# Shaping a nanobody against an OmpA family protein

The starting design is a nanobody (VHH) that sits against its target, an OmpA family protein from Bacillaceae, mainly through CDR2.

Target: MLTTDDEEIKIQLPDEILFDHDKSDLKPDAQDTLNELIQSLETLKEDTVIQINGHTDSTGDDQYNMTLSENRAKAIEAYLRQSEKVNHMQISIHGFGETRPIAPNNTEEGKAKNRRVEIVINPK

Starting nanobody: EVQLVESGGGLVQTGDSLRLSCAASGSSSPPDSMAWFRQAPGKQRELVARVWPGGMTLYADFAKVRFTISRDTAKQTVYLQMSSLRPEDTAVYYCAVYTDSSTYWGQGTQVTVSS

Modelled complex:
């Protein structure tokens, strides 16, 4: 259950749980994780604002990574909108490619942290 | 009834790392999510991080860069890897386990960071 007092909340979803390499179609197993996310979002007020932000590590082409991250965010949005309550919330998506790292891209551990989708609730 | 055992706390110096562990037992069904909270002297208990069975995580702002929460579902154990510790991280750290009906708390483990 998430806090509902209008504070910004950032939920991290590792790409490897949701997508195969270089794919933007959701893996079948992603449904378990995304259903847990839906349950959490359904506890929030109907005027909740959600941003879905896709991110990659620094491997590969910048423009390719921008498009991949945006397409991944779109796939998650489409899944979340299956919930009637979540569908009424204001949802936007953004693909950031490799431009917003949260860890160094020079280690495999850092790259794994950067390969993520962030769900930002009530962005500031 | 769920029993929680925290370990890994102690006295360390600024800049050090610690890894906290919390093992859950006694549950007839798997826990939903697991979390770490902390309570510094004179302050209210605050969330540090939470992890769900599907792998999604939530961090407090102070923790998102320096701390990493993880879980081992087979062992029903949650971990908190703390890096670059600062004196303001000094607190009792509590494990929490969420089930459908209840939240269970550990007894806490002391982390003290000296300057």
């Amino acid at each position: 259950m998430l806090t509902t007092d209008d504070e910004e909340i950032k939920i991290q979803l590792p790409d490897e749980i949701l997508f195969d390499h270089d794919k933007s179609d959701l893996k079948p197993d992603a449904q378990d994780t995304l259903n847990e996310l839906i349950q959490s979002l359904e506890t929030l007020k109907e005027d909740t604002v959600i941003q879905i932000n896709g991110h990659t590590d620094s491997t590969g082409d910048d423009q390719y990574n921008m498009t991949l991250s945006e397409n991944r965010a779109k796939a998650i949005e489409a899944y979340l909108r299956q919930s009637e309550k979540v569908n009424h919330m204001q949802i936007s998506i953004h693909g950031f490619g490799e431009t917003r790292p949260i860890a160094p891209n020079n280690t495999e551990e850092g790259k794994a942290k950067n390969r993520r989708v962030e769900i930002v609730i009530n962005p500031k | 009834e769920v029993q929680l055992v925290e370990s890994g706390g102690g006295l360390v110096q600024t800049g050090d790392s610690l890894r906290l562990s919390c093992a859950a037992s006694g549950s007839s069904s798997p826990p939903d999510s697991m979390a770490w909270f902390r309570q510094a002297p004179g302050k209210q208990r605050e969330l540090v991080a939470r992890v769900w069975p599907g792998g999604m995580t939530l961090y407090a702002d102070f923790a998102k860069v320096r701390f990493t929460i993880s879980r081992d579902t087979a062992k029903q154990t949650v971990y908190l890897q703390m890096s670059s510790l600062r004196p303001e991280d000094t607190a009792v750290y509590y494990c929490a386990v969420y089930t459908d009906s209840s939240t269970y708390w550990g007894q806490g483990t002391q982390v003290t960071v000296s300057s």

Numbering is sequential along each chain, rather than by an antibody scheme. All structures and changes in binding here are computed, not measured.

The binder's Thr57 pairs backbone to backbone with Gln12 on a target strand. Its Met56 nestles among the target's Ile11, Leu13, Glu36 and Leu37, and its Pro53 and Gly54 meet the helix carrying Thr33 and Glu36. Each candidate is made from, and compared with, the best design so far, called the incumbent.

## 1. R50H/W52Y

In CDR2, Arg50 hydrogen-bonds to the backbone of target Met1, and Trp52 rests on target Leu2. Do you think R50H/W52Y pushes affinity up or down?

Result: Down, in the prediction. No reliable pose emerges. Both replacements are smaller and may fall short of their partners, but neither can be blamed individually.

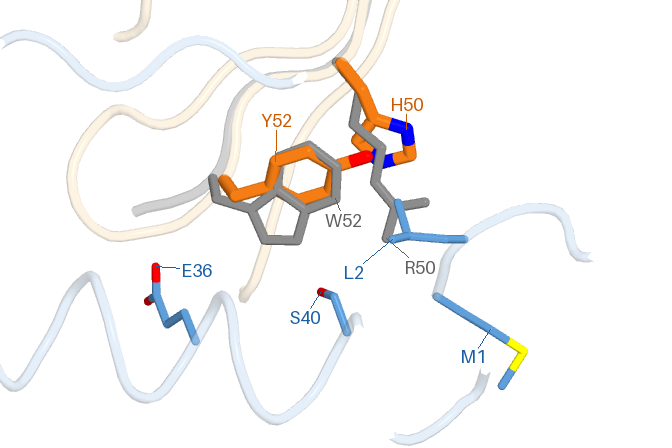
R50H/W52Y laid onto the earlier pose near target Met1, Leu2, Glu36 and Ser40, with old side chains gray, new ones orange and target residues blue. Only one of the repeated predictions is pictured each time, with dashes for its possible hydrogen bonds; the text counts only contacts that most of the models share.

## 2. R50H/L58V

Arg50 again gives up its place beside target Met1, while Leu58, also in CDR2, lies against target Ile9 and Lys10. Does R50H/L58V damage the interface?

Result: Yes, predicted binding suffers, and the placement is uncertain. R50H is common to both setbacks, which makes it a suspect, though the shorter valine could also matter.

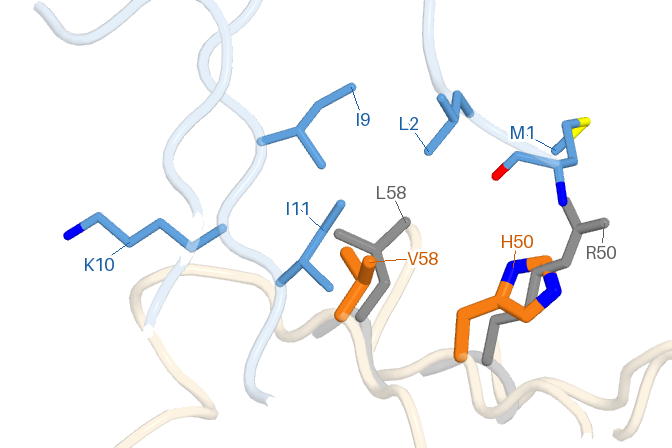
R50H/L58V beside target Met1, Leu2, Ile9, Lys10 and Ile11.

## 3. L58M

Here only Leu58, the neighbour of target Ile9 and Lys10, changes. In which direction does L58M shift affinity?

Result: Upward; predicted affinity rises, and this becomes the incumbent. Met58 touches target Leu2, Ile9 and Ile11, probably because its flexible, unbranched chain fits among these hydrophobic groups.

The pose also shifts. The binder's Trp52 moves from target Leu2 to Glu36, its Met56 reaches target Thr33, and its Tyr59 pairs with the backbone of target Lys10. Its Pro53 leaves target Glu36, and its Gly54 loses a hydrogen bond to target Thr33.

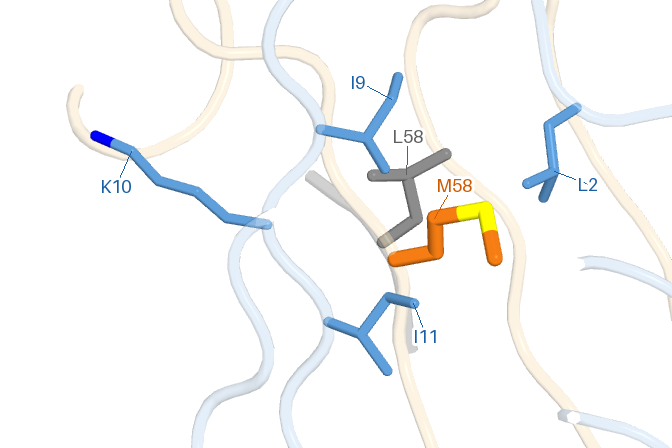
L58M with target Leu2, Ile9, Lys10 and Ile11.

## 4. D32K/G54S

Asp32 in CDR1 sits near the similarly negative Glu36 of the target, and Gly54 in CDR2 only grazes target Ile17. Does D32K/G54S make a better or a worse binder?

Result: A far better binder, as modelled, and both mutations carry forward. Lys32 forms a salt bridge with target Glu36, turning repulsion into attraction. Ser54 lies against target Thr33 and hydrogen-bonds to it. Either could account for much of the gain.

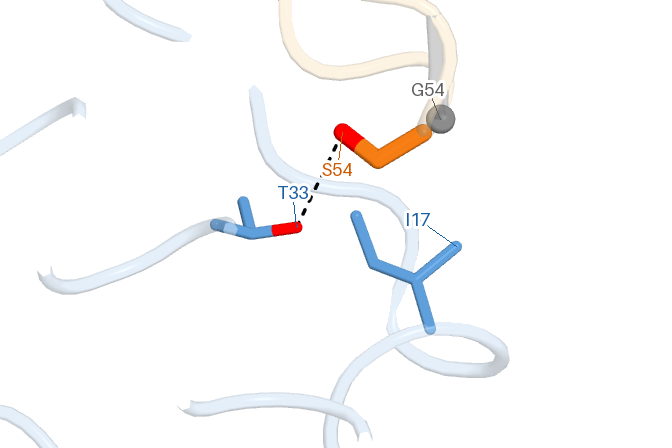
G54S beside target Ile17 and Thr33.

## 5. K32D/M58I

Lys32 bridges to target Glu36, and Met58 contacts target Leu2, Ile9 and Ile11. Should the K32D/M58I candidate bind worse than the incumbent?

Result: Yes, far worse by prediction, with no dependable pose. Aspartate would restore the charge repulsion, and branched isoleucine may fit poorly where methionine bends. Their effects cannot be separated.

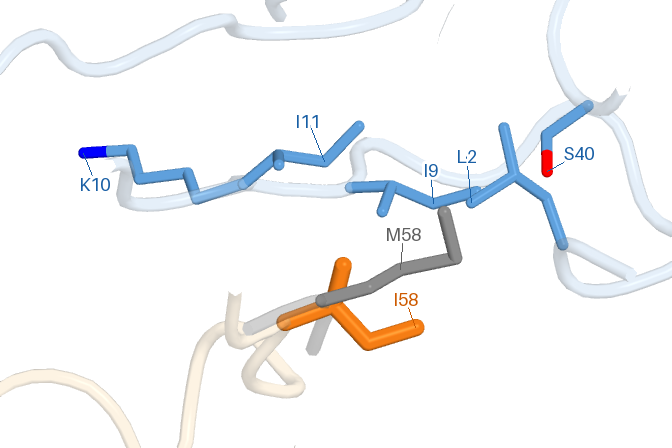
M58I near target Leu2, Ile9, Lys10, Ile11 and Ser40.

## 6. Y59W/D100E

Tyr59 in CDR2 pairs with the backbone of target Lys10, while Asp100 in CDR3 has no lasting target contact. Would you expect Y59W/D100E to raise or lower affinity?

Result: Predicted affinity goes up, and the candidate takes over as incumbent. Trp59 keeps the backbone bond and Glu100 stays clear of the target, so the contacts do not explain the gain.

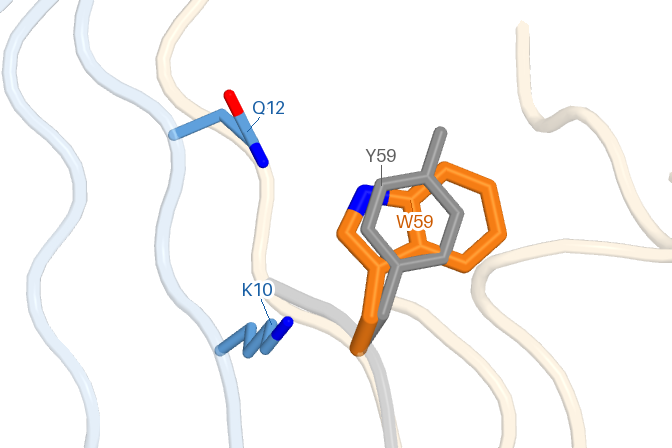
Y59W beside target Lys10 and Gln12.

## 7. G55W

Gly55 in CDR2 brushes target Gln12 and Pro14. Can you tell whether G55W harms the interface?

Result: It does; binding is expected to suffer. Despite its bulk, Trp55 still only skims the same residues. Glycine may allow a loop conformation that tryptophan strains.

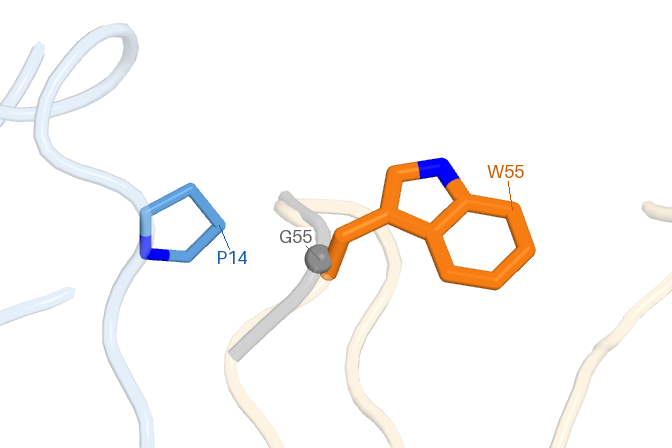
G55W next to target Pro14.

## 8. T57Y/M58W

Thr57 pairs with the backbone of target Gln12, and Met58 now rests on target Ile9 and Ile11. Which way do you predict T57Y/M58W moves affinity?

Result: Downward; computed affinity drops sharply, and no convincing pose is found. Adjacent aromatic rings may crowd the strand pairing, although either mutation could be responsible.

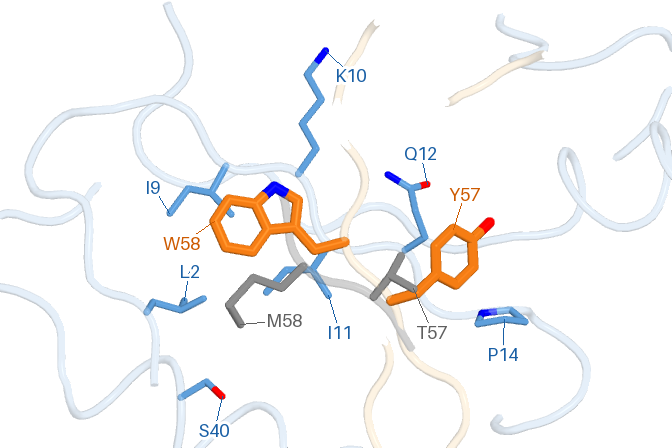
T57Y/M58W along target Ile9, Lys10, Ile11, Gln12 and Pro14.

## 9. P30I/Y98W

Neither Pro30 in CDR1 nor Tyr98 in CDR3 touches the target consistently. How would you judge P30I/Y98W: a better binder or a worse one?

Result: Neither; predicted binding stays comparable, and the incumbent remains. Ile30 makes no stable contact and Trp98 merely grazes target Met1. Added hydrophobic surface seems to offer little without a partner to bury it.

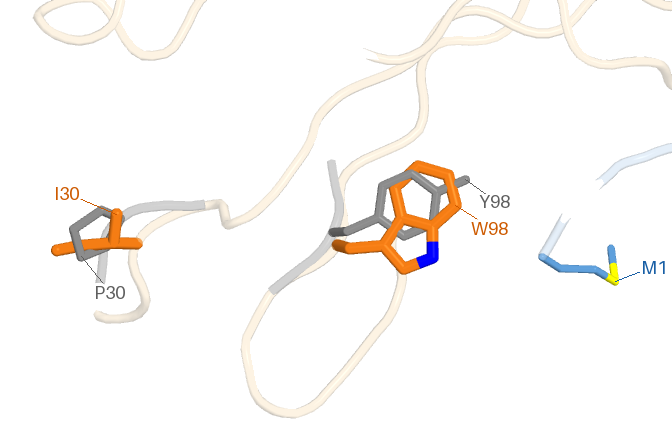
P30I/Y98W with target Met1.

## 10. W52K/T103S

Trp52 leans on target Glu36, whereas Thr103 in CDR3 has no regular contact. In deciding what to keep, should we expect W52K/T103S to bind worse than the incumbent?

Result: Yes, much worse in the model, without a trustworthy pose. Lysine might seem suited to a glutamate, but it lacks tryptophan's broad packing face. That loss is the likelier cause, though T103S is not tested separately.

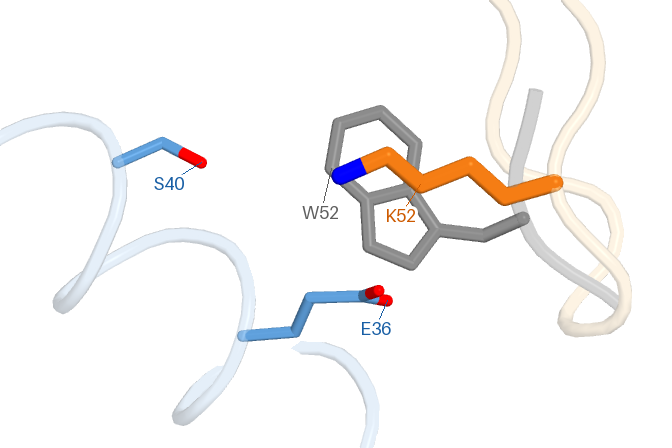
W52K near target Glu36 and Ser40.

## 11. Y98P

Tyr98 in CDR3 has no settled partner on the target. In your opinion, does Y98P send affinity up or down?

Result: Neither direction, the prediction suggests, so the incumbent stays. Pro98 lightly touches target Met1, and the binder's Arg50 gains a hydrogen bond to target Ser40 with no evident benefit. Tolerance of both tryptophan and proline suggests that position 98 contributes little.

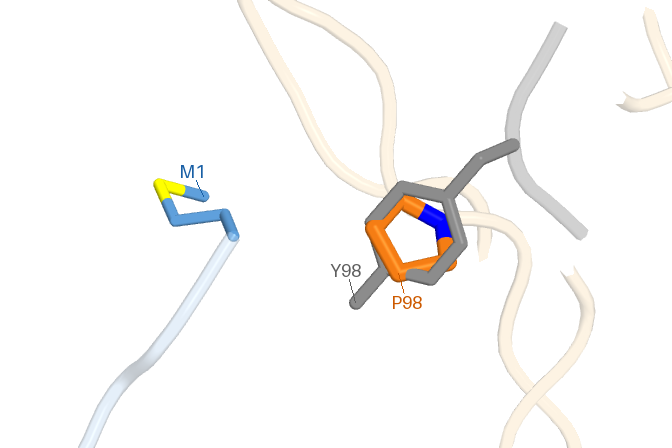
Y98P with target Met1.

## 12. S54N/T57V

Ser54 touches and hydrogen-bonds to target Thr33, and Thr57 pairs with the backbone of target Gln12. Is S54N/T57V damaging to the interface?

Result: Yes, modelled binding suffers greatly. Both hydrogen bonds survive, Asn54 now leans on target Ile17, and the binder's Trp59 settles onto target Lys10 and Gln12. However, the binder's Trp52 loses its packing on target Glu36, and its Met56 leaves target Leu37. The loop may be tipping away from the helix.

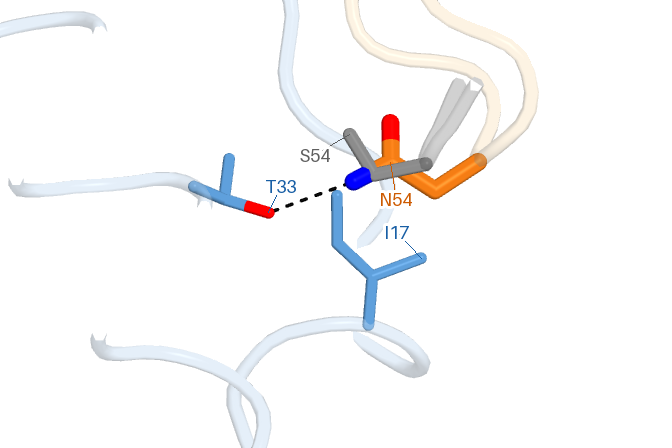
S54N beside target Ile17 and Thr33.

## 13. T57V

Now Thr57, the backbone partner of target Gln12, changes alone. What direction would you forecast for affinity with T57V?

Result: Downward; predicted affinity falls, though less than with S54N included, which suggests that asparagine adds its own cost. The backbone bond persists, and the binder's Trp59 again gains contact with target Lys10 and Gln12, so the contacts do not explain the loss. Valine resembles threonine in shape, hinting that the hydroxyl matters.

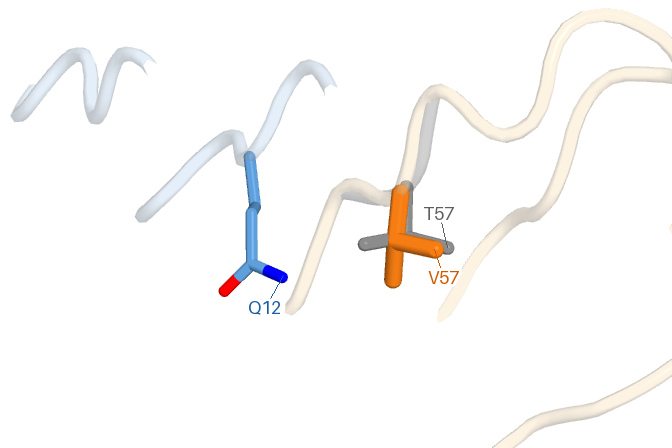
T57V opposite target Gln12.

## 14. W59Y

Trp59 pairs with the backbone of target Lys10. Does W59Y, which restores tyrosine while retaining Glu100, make the binder better or worse?

Result: A worse binder, by computation. The backbone bond is unchanged, leaving the mechanism unclear. Still, this isolates position 59 and suggests that tryptophan contributes to the earlier gain from Y59W/D100E.

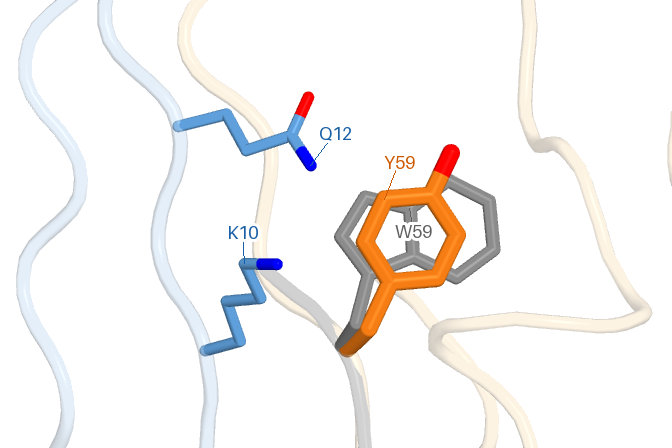
W59Y beside target Lys10 and Gln12.

## 15. W52Y

Trp52 lies against target Glu36, and this time changes by itself. Should the W52Y candidate bind less well than the incumbent?

Result: Yes, it is predicted to bind worse. Tyr52 still touches target Glu36, but the binder's Met58 loses contact with target Ile9. The larger tryptophan ring may help seat the whole loop, which would also fit the outcome with lysine.

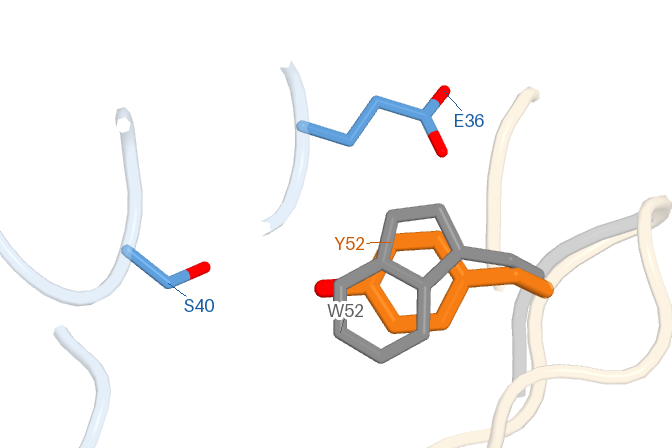
W52Y near target Glu36 and Ser40.

## 16. R50E/M58Q

Arg50 makes only glancing contact with target Ser40, while Met58 sits on target Ile9 and Ile11. Do you think R50E/M58Q drives affinity up or down?

Result: Far down, in the prediction, and no pose is well supported. Glutamine would put a polar amide against hydrophobic side chains, and glutamate adds negative charge near an acidic target surface. Either or both may be at fault.

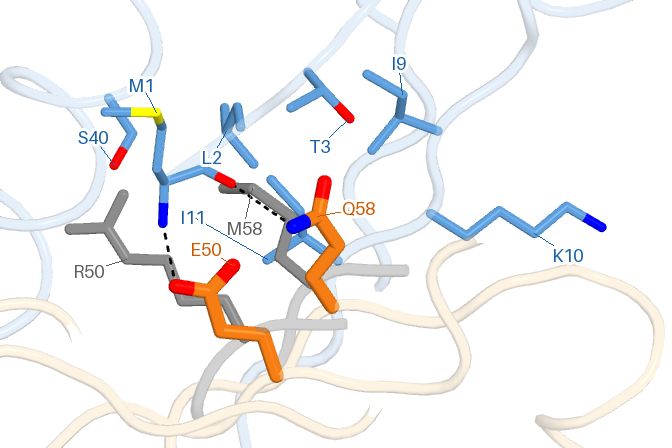
R50E/M58Q near target Met1, Leu2, Ile9, Ile11 and Ser40.

## The best design and what the target favors

The best design is candidate 6, carrying D32K/G54S/L58M/Y59W/D100E. It is predicted to bind far better than the start, with a confidently modelled interface.

Final nanobody: EVQLVESGGGLVQTGDSLRLSCAASGSSSPPKSMAWFRQAPGKQRELVARVWPSGMTMWADFAKVRFTISRDTAKQTVYLQMSSLRPEDTAVYYCAVYTESSTYWGQGTQVTVSS

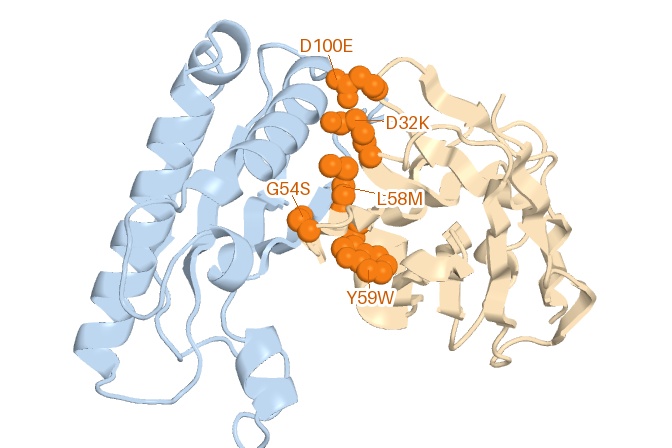
The final complex, with the target pale blue, the binder pale orange and side chains that differ from the start as orange spheres.

The predictions favor a binder that pairs with the target's strand while gripping the neighbouring helix. Binder residues Thr57, Trp59 and Asp61 make backbone bonds to target Gln12, Lys10 and Glu8, respectively. Side chains matter even here: threonine is preferred to valine at 57, and tryptophan to tyrosine at 59.

Methionines supply the hydrophobic fit, with the binder's Met56 against target Ile11, Leu13, Thr33 and Leu37, and its Met58 against target Ile9 and Ile11. At the helix, the favored design offers target Glu36 a positive Lys32 and a broad Trp52, and gives target Thr33 a small hydrogen-bonding Ser54. Like charges remain close between the binder's Glu46, Asp61 and Lys64 and the target's Glu7, Glu8 and Lys10, respectively, but changes there are untested.

In the binder, the predictions argue against bulk at 55 and a smaller side chain at 52. More tentatively, since these come only from paired mutations, they discourage an acid at 32, asparagine at 54, replacing Arg50, and branched, aromatic or polar substitutes for Met58. The mutations tried at 30 and 98 make little predicted difference, so attention is best spent on CDR2 and the charge facing target Glu36.